Student: The target is a DUF4333 domain-containing protein from Mycobacteriaceae: MSTQMSRLTVLALAGLLLSGCEANVSLGSSSPELAKAKLEQGLTDGIRDKTGVTLTGATCDGPLKGQKGATQRCAVVDAEGRTIDVTVMATDVQGSQIAFNWKVDDRPAGSAA

The starting design is a 72-residue minibinder: GPPPLTPEDERLVEYYLSDPRALIQFAAYVAAGNPEAMRPFVGWGFDDSPEARARYRRIDAAIRERLAARRQ

Computed backbone of the complex, before any changes:
Amino acid sequence: MSTQMSRLTVLALAGLLLSGCEANVSLGSSSPELAKAKLEQGLTDGIRDKTGVTLTGATCDGPLKGQKGATQRCAVVDAEGRTIDVTVMATDVQGSQIAFNWKVDDRPAGSAA
Amino acid sequence: GPPPLTPEDERLVEYYLSDPRALIQFAAYVAAGNPEAMRPFVGWGFDDSPEARARYRRIDAAIRERLAARRQ
């Protein structure tokens, strides 16, 4: 398998530079999360960037928690109106930056068949 | 150049290019950056032989080449 080397880190930002020099002060922390709308946009952009497929819609059930391995259910809609269910998973968390990938769900019996 | 695909592998390539579910999942395998990520996609089971890996690399390369040609 020839590997396209692009990883799905489209929402990751380079905040690490700040933490290396100035941010050693320990403060109370909140669990970061990727807001629903940002997750939907990142999923749409990631699929388009990798495949050229332009989605007409992307709807997630909620945000993606900033814990490696956290998942969220989403549905994307292609240009022909077909709904494709996907599960996104956080693959890396660096401070407030959350990277994710996705997997197309198996078709559920007796539903969107 | 690379060896030609078998007729079976050509049909598999055309399936990925014609089915948006397959194509969207292929993008996830690309994003993982792992040559073996195609394994569940092309039905390897868990065959890690050098011959199986070479076959899957040829299929992956063919899909990527044809996707690139589509965008032009």
């Amino acid at each position: 398998m020839s590997t396209q080397m692009s990883r799905l880190t489209v929402l990751a930002l380079a905040g690490l530079l700040l933490s290396g020099c100035e941010a050693n002060v320990s403060l109370g922390s909140s669990s970061p999360e990727l807001a629903k709308a940002k997750l939907e946009q990142g999923l749409t952009d990631g699929i388009r960037d990798k495949t050229g497929v332009t989605l007409t819609g992307a709807t997630c059930d909620g945000p993606l928690k900033g814990q490696k391995g956290a998942t969220q259910r989403c549905a994307v809609v292609d240009a022909e109106g077909r709904t494709i269910d996907v599960t996104v998973m956080a693959t890396d968390v660096q401070g407030s930056q959350i990277a994710f990938n996705w997997k197309v769900d198996d078709r559920p019996a007796g539903s969107a068949a | 150049g690379p060896p030609p695909l078998t007729p079976e592998d050509e049909r598999l390539v055309e399936y990925y290019l014609s089915d948006p579910r397959a194509l969207i999942q292929f993008a996830a395998y690309v994003a993982a950056g792992n040559p073996e990520a195609m394994r569940p996609f092309v039905g390897w089971g868990f065959d890690d032989s050098p011959e199986a890996r070479a076959r899957y690399r040829r299929i992956d390369a063919a899909i990527r080449e044809r996707l690139a040609a589509r965008r032009q």

What is the site like?

Tutor: The target offers a strand running from N101 to V104, followed by acidic D105 and D106. Other strand positions contribute hydrophobic I84 and M89, and a helix supplies I47, K50 and T51. Nothing here comes from an assay; every structure and effect on binding is a model's prediction. Each candidate is built from, and compared with, the best design so far, called the reference.

Student: What happens to binding with A32E/R57Y?

Tutor: It is predicted to stay roughly unchanged, so the start remains the reference. Helix 2 gains an acid and helix 4 trades a positive charge for a ring, but neither design can be placed reliably on the target.

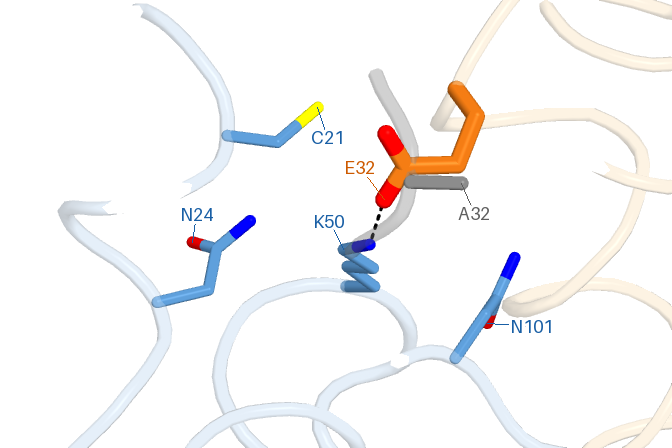
A32E, with the old side chain in gray, the new in orange, and target C21, N24, K50 and N101 in blue. In every panel, a dashed line is a polar contact in that particular model; some don't hold up in repeat predictions, and the text doesn't count them.

Student: Compared with the reference, does A27E/G33F/A37V/M38L bind better?

Tutor: No, predicted binding declines. The changes put an acid in helix 2, a ring in the next loop and different hydrophobic residues in helix 3. With no dependable pose, contacts cannot explain the decline.

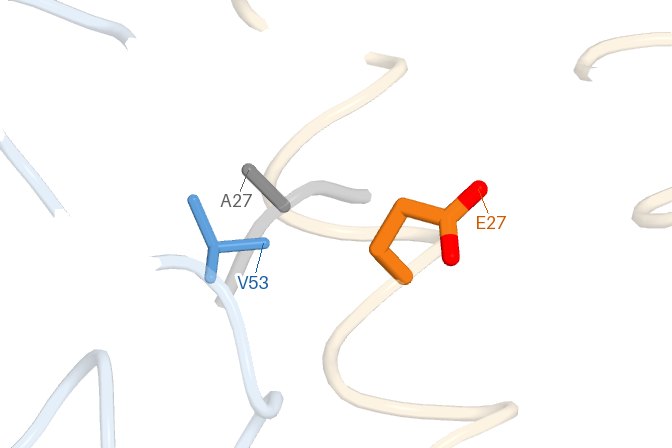
A27E, shown with target V53.

Student: Could Q25Y/E36M/R71T boost affinity?

Tutor: No, it is expected to reduce it. Long polar side chains are replaced in helices 2, 3 and 4, but the binder's placement stays uncertain, and so does the cause.

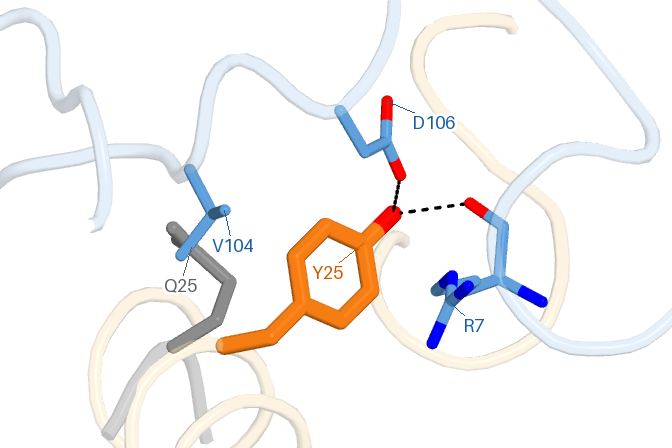
Q25Y, shown with target R7, V104 and D106.

Student: What if we go with A28G/P40L/W44D/L67I?

Tutor: Predicted binding improves, making this the reference. A credible pose emerges, with loop residue L40 against target M89 and I67 of helix 4 against target T51. G28 in helix 2 grazes target N101 and W102, while loop residue D44 has no stable partner. Losing the methyl at 28 may let the helix approach the strand, though no change can be credited alone.

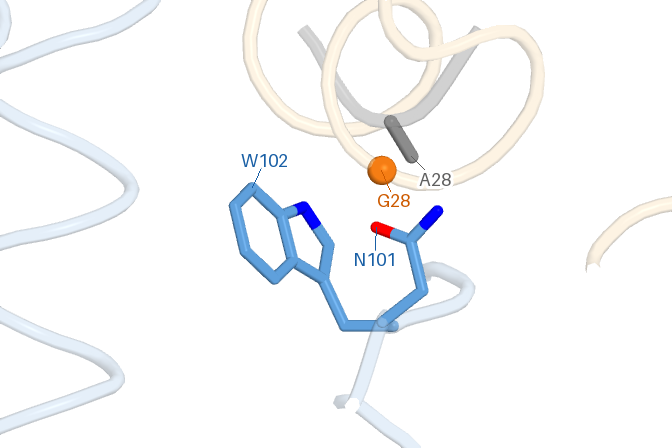
A28G, shown with target N101 and W102.

Student: Does R21K/G28Q/F41I improve on that reference?

Tutor: No, computed binding declines, and the pose becomes uncertain. In the reference, R21 of helix 2 rests on target I84 and V104, and loop residue F41 covers target M89 and N101 to K103. Shrinking these side chains could cost packing, and glutamine at 28 could crowd the strand.

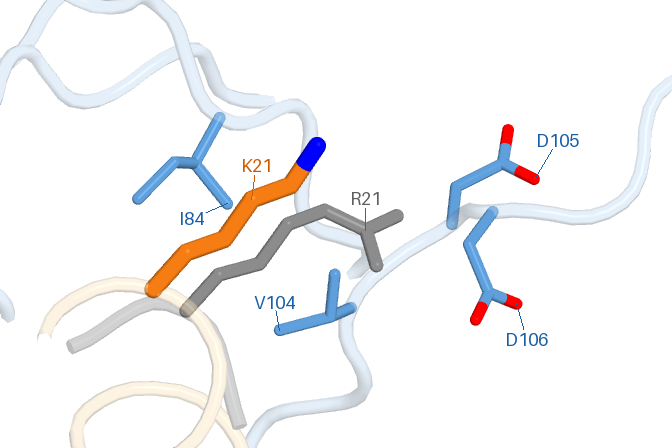
R21K on the earlier pose, with target I84, V104, D105 and D106.

Student: Could Q25N/F41W strengthen binding?

Tutor: Yes, that is the prediction, and both changes carry forward. N25 keeps glutamine's packing and hydrogen bond to the backbone of target V104. W41 retains phenylalanine's partners, adds target T87 and V88, and hydrogen-bonds to target N101. The pose shifts, taking R21 off target V104. The larger ring plausibly helps, but its effect is not isolated.

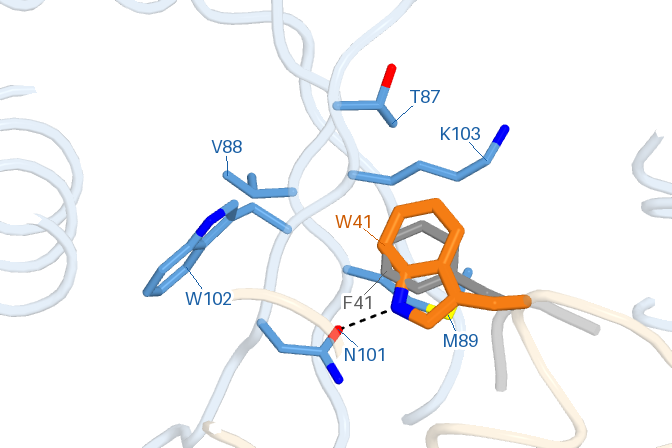
F41W, shown with target T87 to M89 and N101 to K103.

Student: What does A31D/L40P/W41P/I67A do to binding?

Tutor: It weakens in the model. Neither proline holds the target, so the loop's packing around target M89 disappears. A67 only brushes target T51, and D31, where alanine had no partner, skims target A99 and F100. The binder shifts, and its E36 loses a salt bridge to target K68. Lost hydrophobic surface is a likely cause.

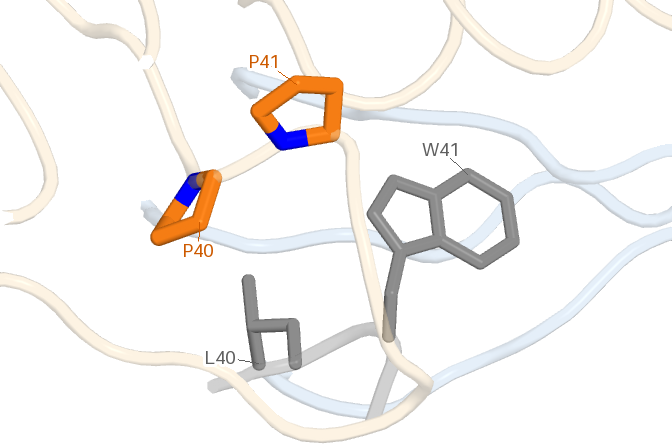
W41P and L40P, with no target residue near enough to draw.

Student: Is Y15I/R64Y an improvement over the reference?

Tutor: No, predicted binding is on a par, so the reference stays. Position 15 in helix 1 has no steady contact either way. Y64 in helix 4 packs against target K50, where arginine brought like charges together, and a shifted pose lets L40 reach target K68. These apparent gains bring no clear benefit.

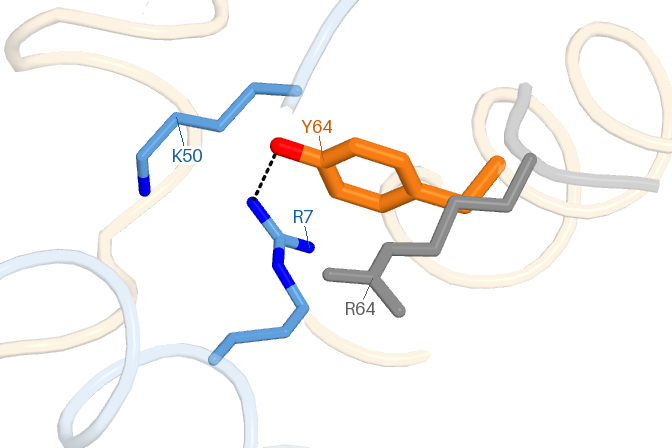
R64Y, shown with target R7 and K50.

Student: Could I24L/Y29H raise affinity?

Tutor: No, predicted affinity falls sharply, and no reliable pose remains. Both positions lie in helix 2. I24 sits against target I47 and V104 and makes a backbone hydrogen bond to target W102, while Y29 leans on target K103. Leucine branches differently and histidine has a smaller ring, so either might spoil the fit.

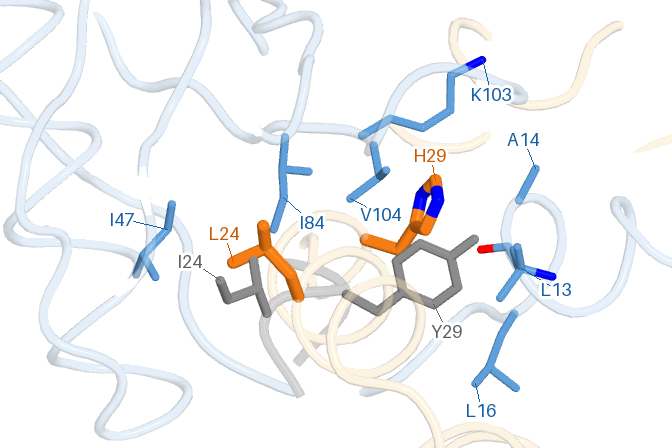
I24L and Y29H, with target residues including I47, I84, K103 and V104.

Student: What happens with A32G alone?

Tutor: Very little; computed binding is about the same, and alanine stays. A faint contact with target N101 goes, while R71 gains packing and a hydrogen bond to the backbone of target G52. This methyl seems dispensable.

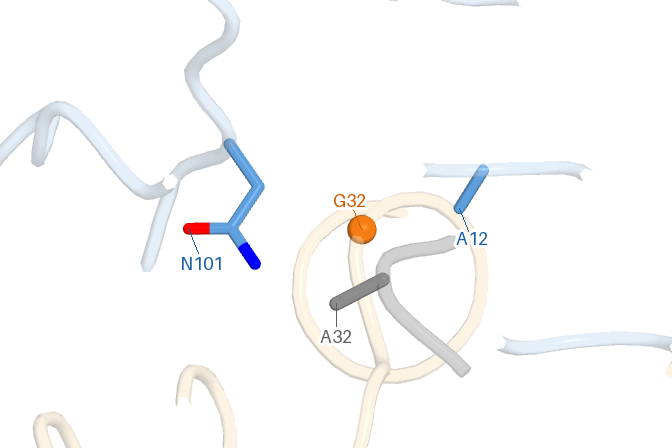
A32G, shown with target A12 and N101.

Student: Does the D60L candidate bind better than the reference?

Tutor: Yes, modelled binding improves, and it becomes the reference. Aspartate at this helix 4 position had no stable contact, whereas leucine lies against target K50, whose long carbon chain can suit a hydrophobic neighbour. R64 also trades its charge repulsion with that lysine for a hydrogen bond to its backbone and packing on target T51. Together these apparently outweigh the packing that A27 and I67 lose on the same target helix.

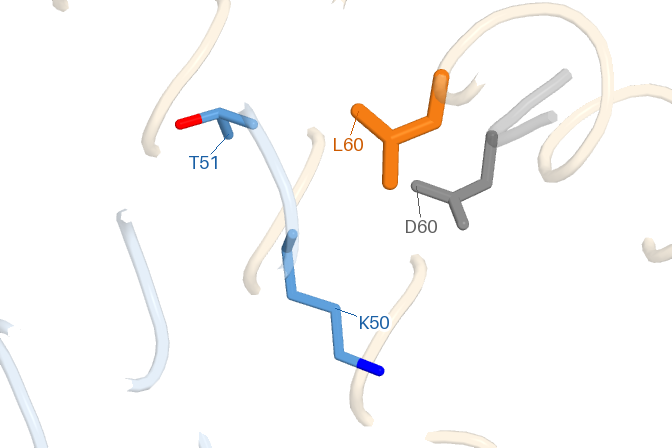
D60L, shown with target K50 and T51.

Student: Could R21E/A31L/E36D/L60E boost binding?

Tutor: No, a large drop is predicted. E21 still lies on target I84 and V104 but lacks arginine's hydrogen bond to the backbone of target D105. The shorter D36 loses the salt bridge to target K68. Around target K50, L31 makes lighter contact than alanine, E60 loses leucine's packing, and R64 lets go. I24 also leaves target V104, so the blame may be shared.

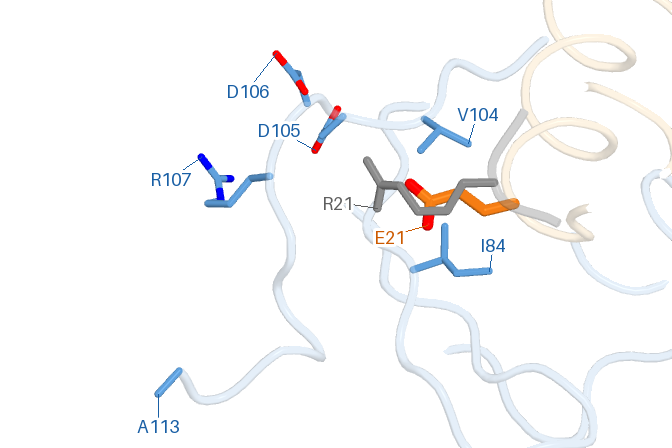
R21E, with target residues including I84 and V104 to R107.

Student: What happens if we choose A31S?

Tutor: Predicted binding improves, and serine is kept. Alanine at this helix 2 position rested on target K50; serine instead makes a backbone hydrogen bond to target N101. Target K103 gains packing from L40 and a salt bridge from D44. These gains seem to outweigh D44 nearing acidic target D106 and W41 slipping off target T87 and M89.

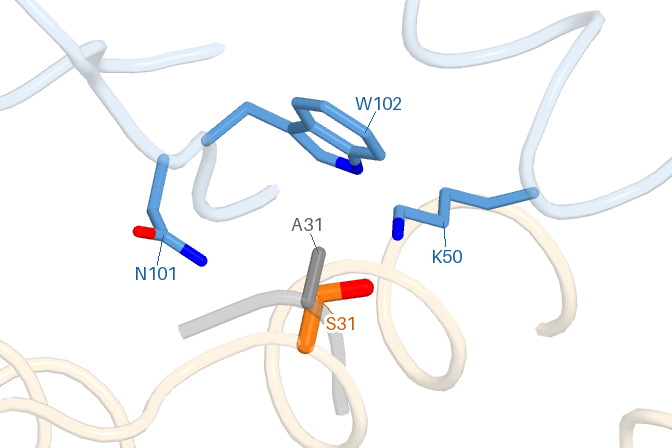
A31S, shown with target K50, N101 and W102.

Student: Against this reference, is P20A/A27K/A32Q better?

Tutor: No, computed binding is far weaker, with no trustworthy pose. All three original helix 2 residues touch lightly: P20 at target R82, A27 at target K50, T51 and W102, and A32 at target N101. Lysine at 27 might crowd the interface or repel target K50, but the changes cannot be separated.

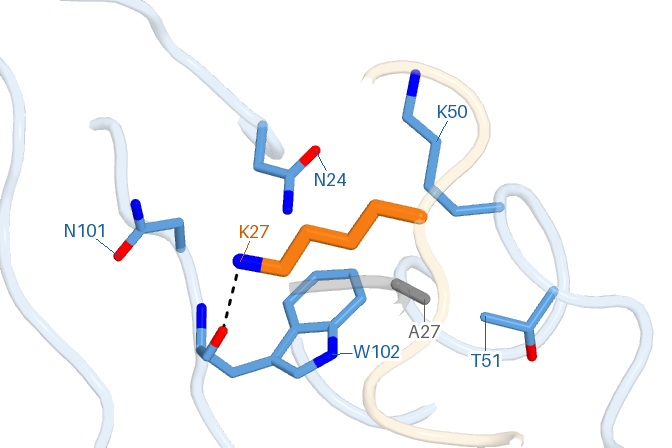
A27K, with target residues including K50, T51 and W102.

Student: Could N25E increase affinity?

Tutor: No, it is expected to lower it. Glutamate still touches target V104 but loses the hydrogen bond to its backbone and brings negative charge near target D106. Both effects probably hurt, and L40 also comes off target K103.

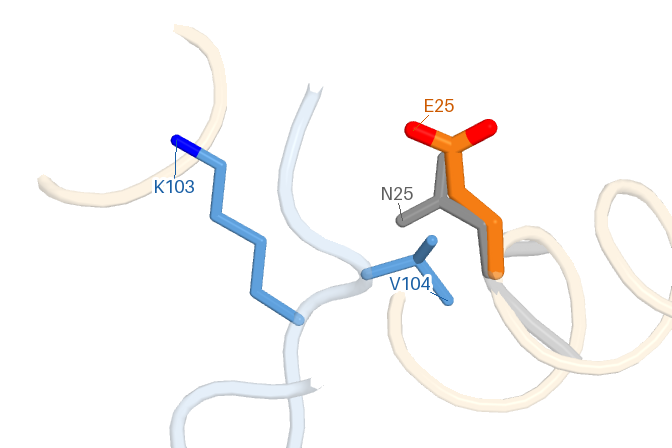
N25E, shown with target K103 and V104.

Student: How does binding respond to G28M/L60F?

Tutor: It gets much weaker in the prediction. M28 packs against target N101 and W102 but gives up glycine's backbone hydrogen bond to N101. F60 loses leucine's by now light contact with target K50 and T51. In the shifted pose, L23 and W41 gain packing, while L40 and D44 part from target K103. The added bulk may displace the binder.

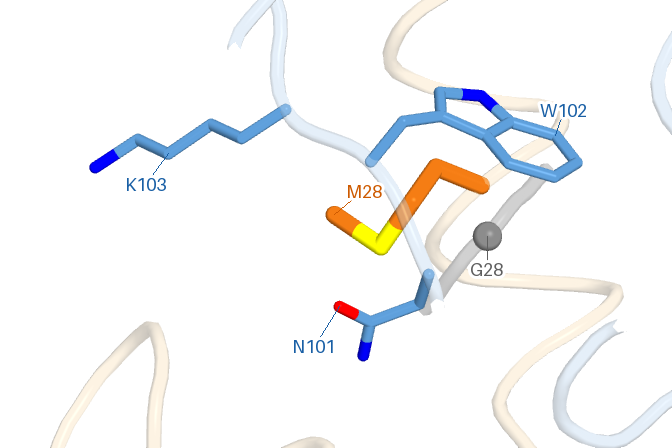
G28M, shown with target N101, W102 and K103.

Student: Does N25V/D44W/I67L bind more tightly than the reference?

Tutor: No, predicted binding declines steeply. Valine's side chain cannot hydrogen-bond to the backbone of target V104. W44 exchanges the salt bridge to target K103 for packing on target V104 and D105. L67 grazes target T51, where isoleucine rested on target G52. The pose moves, and R21 loses its bond to target D105, though R71 gains one to target G52. The new packing seems a poor substitute for the lost polar contacts.

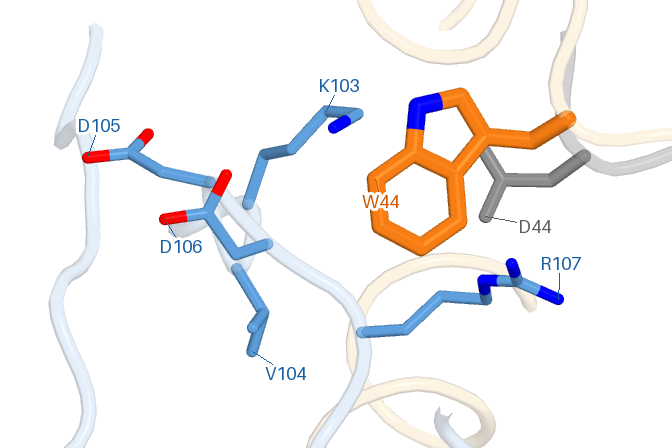
D44W, shown with target K103 to R107.

Student: Could N34D/L40P/V42Q enhance binding?

Tutor: Yes, it is predicted to, and these loop changes carry forward. The contacts do not explain why. D34 loses a hydrogen bond to the backbone of target T91, P40 touches target M89 and K103 as leucine did, and position 42 has no steady partner either way.

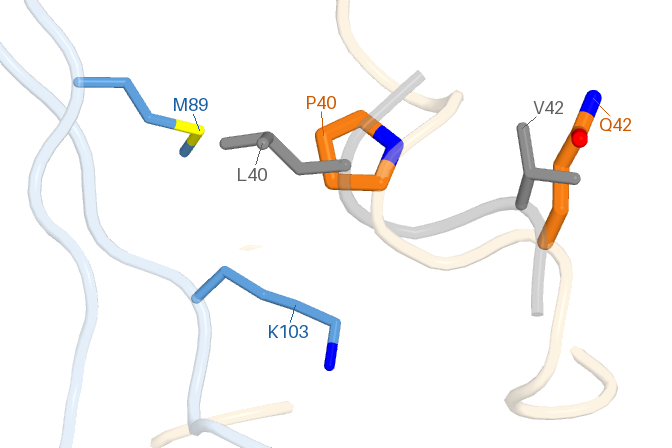
L40P and V42Q, shown with target M89 and K103.

Student: What happens with N25Q/G28A/D34N?

Tutor: Modelled binding gets weaker. Q25 and A28 preserve the hydrogen bonds to target V104 and N101, and position 34 remains unengaged. A28 adds packing on target W102, and I24, S31 and M38 gain contacts too, but P40 and D44 lose target K103. Even a methyl at 28 may alter the seating, though it is not tested alone.

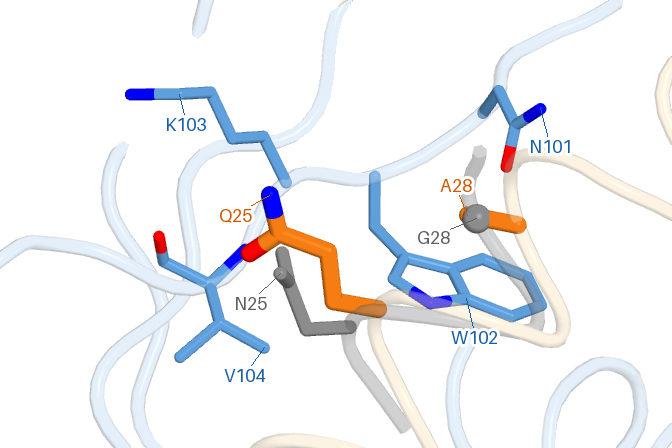
N25Q and G28A, shown with target N101 to V104.

Student: Which design is best overall?

Tutor: The one carrying Q25N/A28G/A31S/N34D/F41W/V42Q/W44D/D60L/L67I, with position 40 back at proline. It has a confidently modelled interface and is predicted to bind far better than the start.

Its sequence is: GPPPLTPEDERLVEYYLSDPRALINFAGYVSAGDPEAMRPWQGDGFDDSPEARARYRRILAAIRERIAARRQ

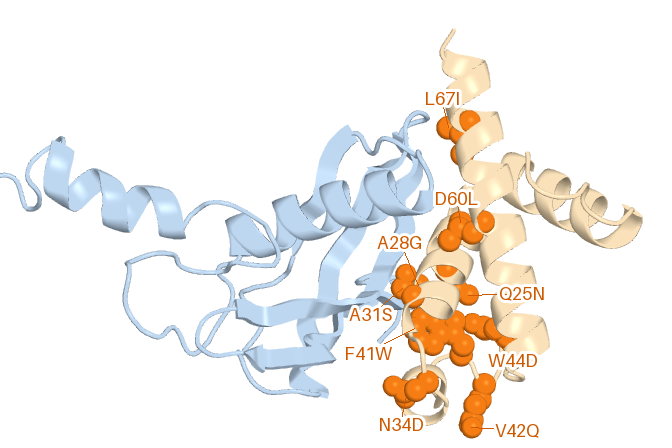
The final complex, with the target pale blue, the binder pale orange, and side chains that differ from the start as orange spheres.

Student: What does this target want from a binder?

Tutor: The predictions favor a helix seated closely against the target strand from N101 to V104. On the binder, that means R21 reaching target I84 and the D105 backbone, hydrophobic I24 against target I47 and V104, a neutral amide at 25 bonding to the V104 backbone, and glycine at 28. In the binder's loop, they favor aromatic W41 over target M89, W102 and K103, with P40 alongside and acidic D44 paired with that lysine. From helix 4, R64, I67 and R71 hold target K50 to G52.

Serine at 31 and leucine at 60 each improve predicted binding alone, although neither is among the main final contacts, and glutamate at 25 alone weakens it. The remaining advice rests on combined changes and is less certain: the predictions favor avoiding bulk at binder positions 27 and 28, leaving I24 and Y29 intact, and keeping the ring at 41 and the salt bridge at 44.